The target was the probable Fe(2+)-trafficking protein of Koribacter versatilis. Its binding site combined a largely helical surface with two loops, one bearing a tryptophan and the other a phenylalanine and several acidic residues.

Target sequence: MAHMVKCVKLGREAEGLEEPPFDSELGQKIYNNVSAEAWRGWTEHQKMLLNEYRLQPWKKEHQEFLVQQMEAYFFGEGSEAPKEFVPPSH

Starting minibinder, 94 residues: SPSLAEQIAELVREMRELLLEIDFHPDGGVTGNLPAEVYEAFEKIAAEIERKVREVLREGEGRLSPEQRESLEDMVEKLERLRASLARKRARAQ

Modelled complex:
Amino acid sequence: MAHMVKCVKLGREAEGLEEPPFDSELGQKIYNNVSAEAWRGWTEHQKMLLNEYRLQPWKKEHQEFLVQQMEAYFFGEGSEAPKEFVPPSH
Amino acid sequence: SPSLAEQIAELVREMRELLLEIDFHPDGGVTGNLPAEVYEAFEKIAAEIERKVREVLREGEGRLSPEQRESLEDMVEKLERLRASLARKRARAQ
Repeated sequence: MAHMVKCVKLGREAEGLEEPPFDSELGQKIYNNVSAEAWRGWTEHQKMLLNEYRLQPWKKEHQEFLVQQMEAYFFGEGSEAPKEFVPPSH
Repeated sequence: SPSLAEQIAELVREMRELLLEIDFHPDGGVTGNLPAEVYEAFEKIAAEIERKVREVLREGEGRLSPEQRESLEDMVEKLERLRASLARKRARAQ
């Protein structure tokens, strides 16, 4: 059964990813809020960034740059988490 | 024969070319859904690049700058993670 999300990028309910793209708070945020369609748009955008900036995605600074660009692509300006994504207080 | 710097530059080009062909998350592994034989081909390419990087690390020991060594070590780490992710994708695609 497909995982459905309220996609922040598309502004509507759509089919989500089969699993979190990586194991972290950000990975879970994407899994909960980003559709498969929007994710494909990001992967194309990432290839453009690799070419334009001649990135070496094994370098930590370049990985950090890509993560920042990904966060901006899906969640807009800044890196603030949505209020509903606050860690449990226990 | 090529200098250490030329060998490193060639490996950088090979690795960038591979990464332009693969959909990946910058903080994680391979994404998307391709046929198993495509993932297998990427695994072989990644393994060959990793072998070459490790060879340069070994043969260049003592002659590598700290920056060159760090870059090569980062490449190995990325290739190890990439190969593991490709293997998982290949298994799921079968």

The binder's first and third helices met around target W58, while the loop after its first helix lay across target Q46, L50, L66 and M70. All structures and outcomes described here reflect a computed picture of the interface, and none was measured experimentally. Each variant was made from, and compared with, the best design up to that point, termed the working design.

The first variant, F24A, removed a binder loop ring that rested on target Q46, L50 and P57, at a position whose backbone hydrogen-bonded to Q46. Predicted affinity decreased sharply, and the mutation was discarded. The binder could no longer be placed reliably, suggesting that the ring anchored the loop on this mostly nonpolar patch.

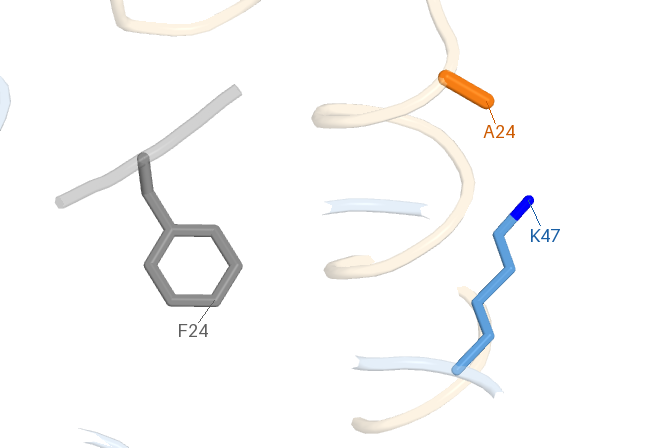
Binder mutation F24A near target K47, with the old binder overlaid on the new pose, the old side chain gray, the new one orange and the target blue. Each close-up shows one of several predicted models, with close polar atoms joined by dashes; the discussion ignores those that don't recur across predictions.

K78H replaced a lysine in the binder's third helix that lay against target W58. Predicted binding was improved, and this became the working design. Histidine touched the same tryptophan, whose indole may have suited a compact, largely neutral ring better than a flexible, charged chain.

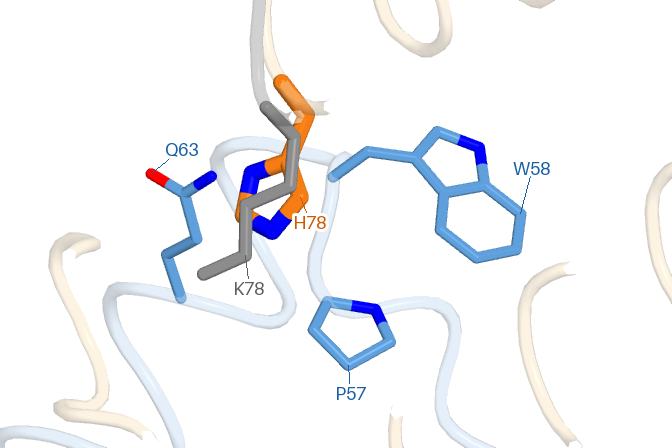
K78H beside target P57, W58 and Q63.

P26S and H78Y together changed the binder's loop proline, which contacted target L66, V67 and M70, and the histidine on target W58. The pair was predicted to be advantageous and was kept. Serine lay against target Q63 and L66, tyrosine covered target P57 as well as W58, and binder L20 gained a backbone hydrogen bond to target K47. Broader ring contact or a more flexible loop could have contributed.

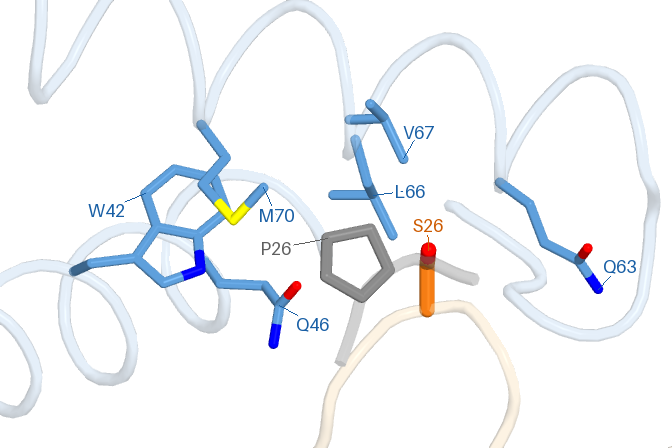
P26S among target W42, Q46, Q63, L66, V67 and M70.

I22Q altered a binder loop residue that only grazed target K47. The predicted effect was strongly negative, so isoleucine stayed. Glutamine was equally peripheral, but binder L20 lost its contacts with K47, and binder D23 left target T43 and approached the like-charged target E44. The isoleucine probably helped to position its neighbours.

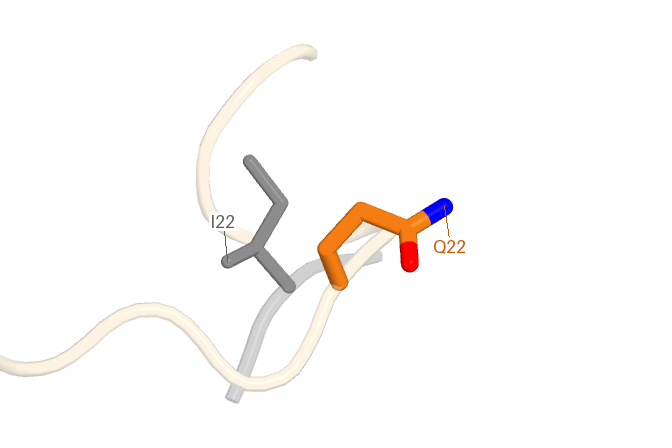
I22Q, with no target residue near enough to be drawn.

In the binder's third helix, S71H enlarged a serine that scarcely reached target W58 and K59. Predicted affinity increased slightly, and the mutation was carried forward. Histidine packed against both residues and hydrogen-bonded to W58, apparently outweighing a lost salt bridge between binder E77 and target K60.

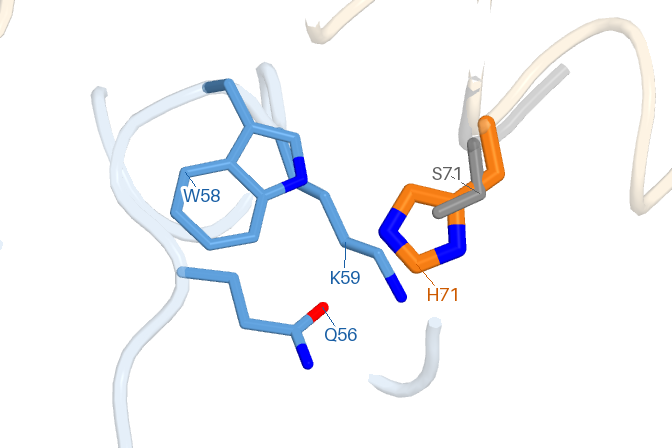
S71H with target Q56, W58 and K59.

H25W exchanged the binder loop histidine that touched target F22 and M70. It was computed to be slightly unfavorable and was set aside. Tryptophan additionally reached target L26 and V67, and binder K89 formed a salt bridge with target E19, so the contacts did not explain the decline.

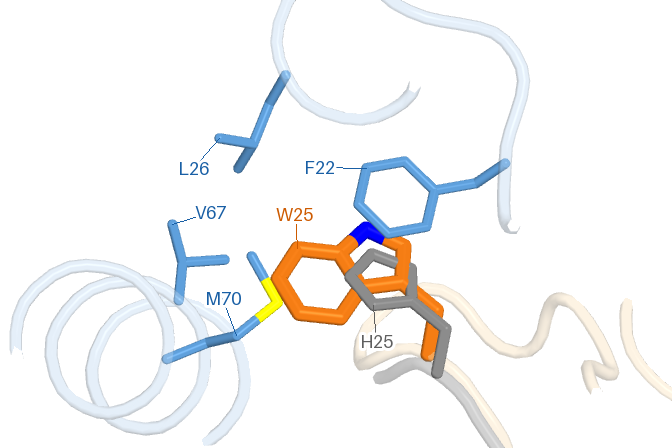
H25W with target F22, L26, V67 and M70.

D23P replaced a binder loop aspartate that sat on target T43 and formed a salt bridge with target K47. Predicted binding was reduced, and aspartate was retained. Proline only brushed T43 and could not pair with the lysine. The missing charge was a likely cause, although proline may also have constrained the loop, since binder H25 shifted from target M70 toward P21 and W39.

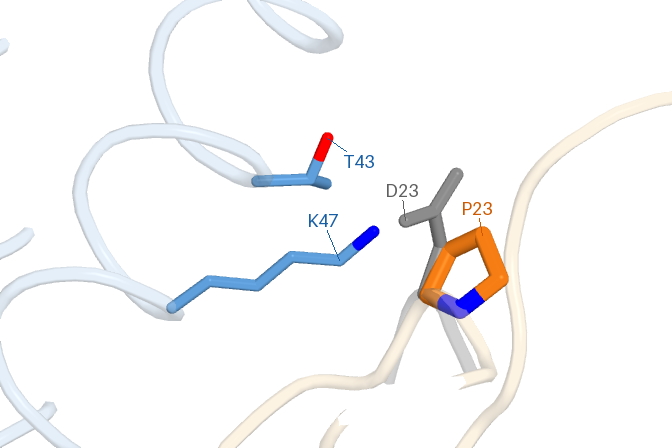
D23P beside target T43 and K47.

S26P returned proline to the binder position where serine contacted target Q63 and L66. Predicted affinity decreased slightly, leaving the working design as it was. Proline added contacts with target V67 and M70, so any advantage of serine may have lain in backbone freedom.

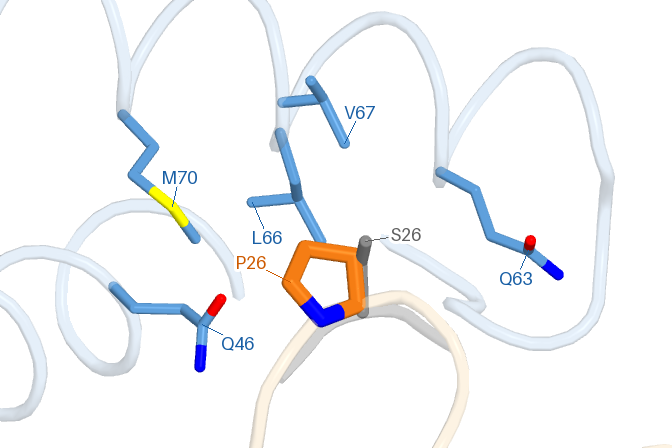
S26P with target Q46, Q63, L66, V67 and M70.

The next variant combined the same S26P mutation with M15I, at a methionine in the binder's first helix that bordered target W58. Predicted binding was essentially unchanged, and the pair was not adopted. Isoleucine kept the W58 contact, though binder L19 lost its own, and proline again reached target V67 and M70. Given the small cost of proline alone, another hydrophobic residue appeared to be tolerated at position 15.

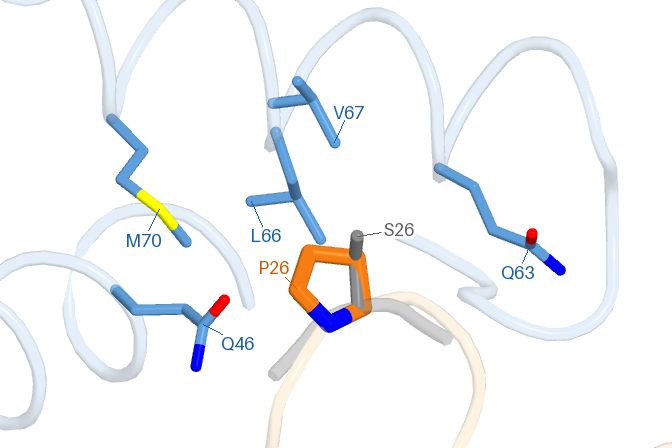
S26P, in the variant also carrying M15I, with target Q46, Q63, L66, V67 and M70.

H25W and H71Y replaced the binder histidines lying, respectively, on target F22 and M70 and on target W58 and K59. The combination was predicted to be damaging and was dropped. Both larger rings touched more of the target, and tyrosine hydrogen-bonded to target Q56 and W58, but binder V12 lost contact with Q56 and binder R16 with W58. The added bulk may have displaced the first helix.

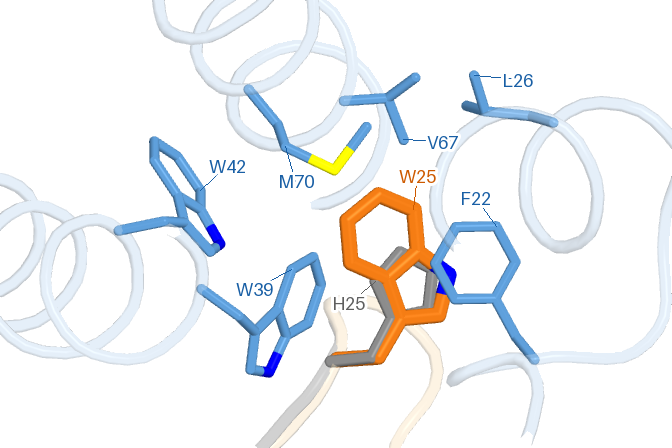
H25W among target F22, L26, W39, W42, V67 and M70.

L19V shortened a leucine in the binder's first helix that spanned target P57 and W58. The predicted effect was negative, and leucine was kept. Valine reached only P57, and binder V12, R16 and F24 also lost some packing. Leucine's extra length was probably needed to fill the space beside the tryptophan.

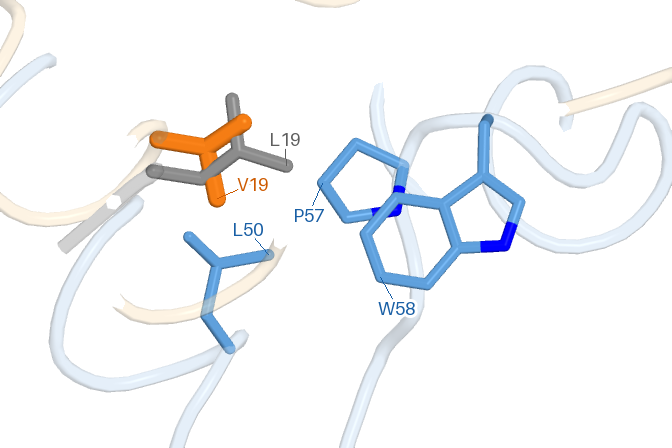
L19V with target L50, P57 and W58.

S26P, G29T, E50L and Y78H were introduced together. Binder S26 had touched target Q63 and L66, and binder Y78 target P57 and W58, whereas G29 in the binder's loop and E50 in its second helix had no persistent target contact. Predicted affinity increased, and all four entered the working design. Threonine gained packing against target F22, proline kept the serine's partners, histidine touched only W58, and the new leucine stayed off the interface. The F22 contact or an effect on the binder's own fold might have helped, but no mutation could be credited individually.

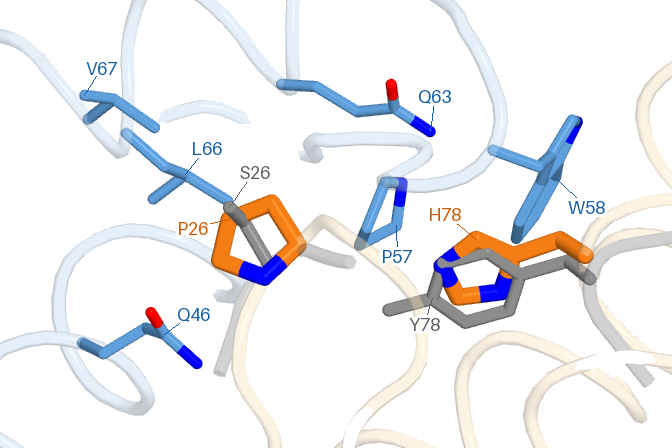
S26P and Y78H with target Q46, P57, W58, Q63, L66 and V67.

H78L then changed the restored binder histidine on target W58. It was computed to be slightly favorable and was retained. Leucine contacted both P57 and W58 of the target, and binder T31 gained a hydrogen bond to target W39. A nonpolar side chain covering both rings plausibly suited this patch better than histidine.

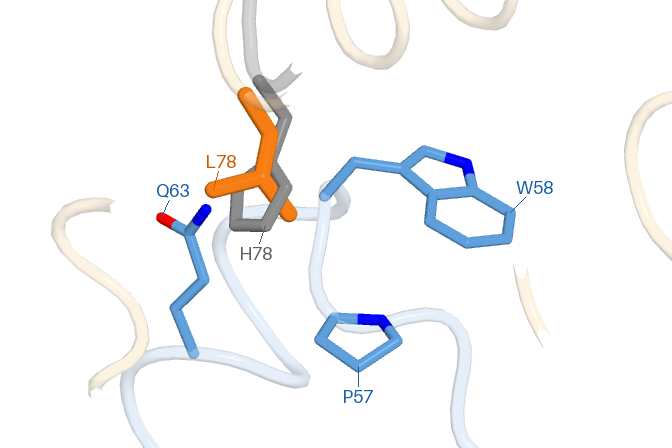
H78L beside target P57, W58 and Q63.

R16F, H71I, D74L and M75Y all altered binder residues surrounding target W58. The arginine had also hydrogen-bonded to the backbone of target L50 and L55, and the histidine to target Q56 and W58. Predicted binding was greatly reduced, and the variant was rejected. No dependable binding arrangement emerged. Loss of the side-chain hydrogen bonds or crowding of the tryptophan could have been responsible, but the mutations were not tested separately.

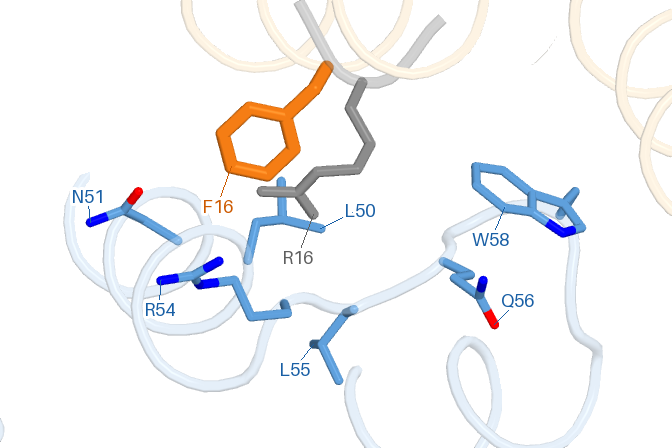
R16F with target L50, N51, R54, L55, Q56 and W58.

Another variant carried L20H, E21V, D27V and R92N. Binder L20 had rested on target L50 and N51, and binder R92 had paired with target E19, while the two acidic residues made only glancing contacts. Predicted affinity decreased steeply, and none was kept. Histidine contacted target K47 instead, both valines remained marginal, the salt bridge disappeared, and binder F24 left target L50 and P57. Disrupted packing around target L50 was one plausible cause among several.

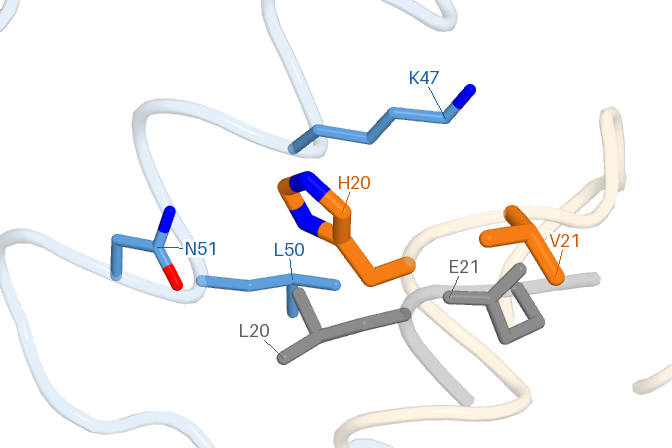
L20H and E21V near target K47, L50 and N51.

E21A, F24G, H25F and H71M were also combined. In the binder, E21 had skimmed target K47, F24 had covered target L50 and P57, H25 had touched target F22 and M70, and H71 had hydrogen-bonded to target Q56 and W58. The set was computed to be highly unfavorable and was discarded. Alanine made no lasting contact, glycine kept only the backbone hydrogen bond to target Q46, phenylalanine added target V67, and methionine touched W58 without hydrogen bonding. Binder D23 also lost its salt bridge. Removal of the F24 ring probably contributed, given the earlier result for F24A.

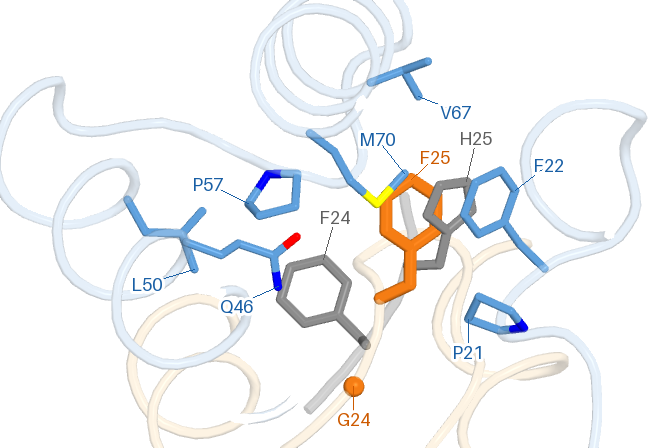
H25F and F24G with target P21, F22, Q46, L50, P57, V67 and M70.

The best design overall was the variant that introduced H78L, which differed from the start by G29T, E50L, S71H and K78L. Its predicted binding was greatly improved over the starting design, and its interface was modelled with confidence.

Final sequence: SPSLAEQIAELVREMRELLLEIDFHPDGTVTGNLPAEVYEAFEKIAAEILRKVREVLREGEGRLSPEQREHLEDMVELLERLRASLARKRARAQ

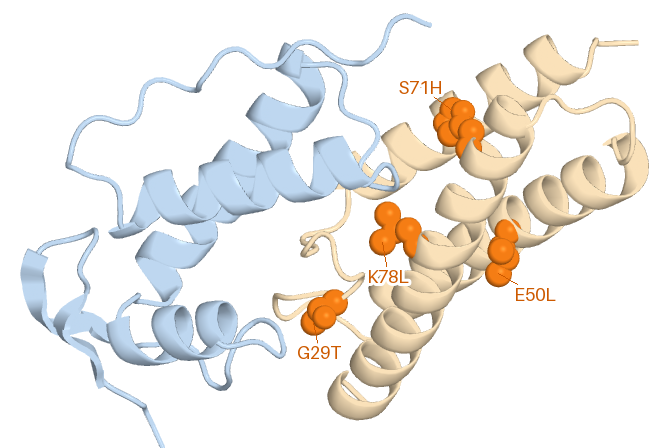
The final complex, with the target pale blue, the binder pale orange and side chains that differ from the start shown as orange spheres.

Taken together, the predictions favored a binder that enclosed target P57 and W58 in well-fitted side chains: leucine rather than valine at position 19, a hydrophobic residue at 15, an uncharged residue such as leucine at 78, and a hydrogen-bonding histidine at 71. Binder R16, which bonded to the target backbone, and binder L20, on target L50, also appeared worth preserving, although both were changed only in combinations. In the binder's loop, the predictions favored phenylalanine at 24, aspartate at 23 opposite target K47, and isoleucine at 22 despite its minimal target contact, with less direct support for threonine at 29. They disfavored removing the ring at 24, placing polar glutamine at 22 or proline at 23, and making the residues around target W58 more hydrophobic all at once. Tryptophan at binder position 25 was mildly disfavored as well, showing that touching more of this target did not by itself raise predicted affinity.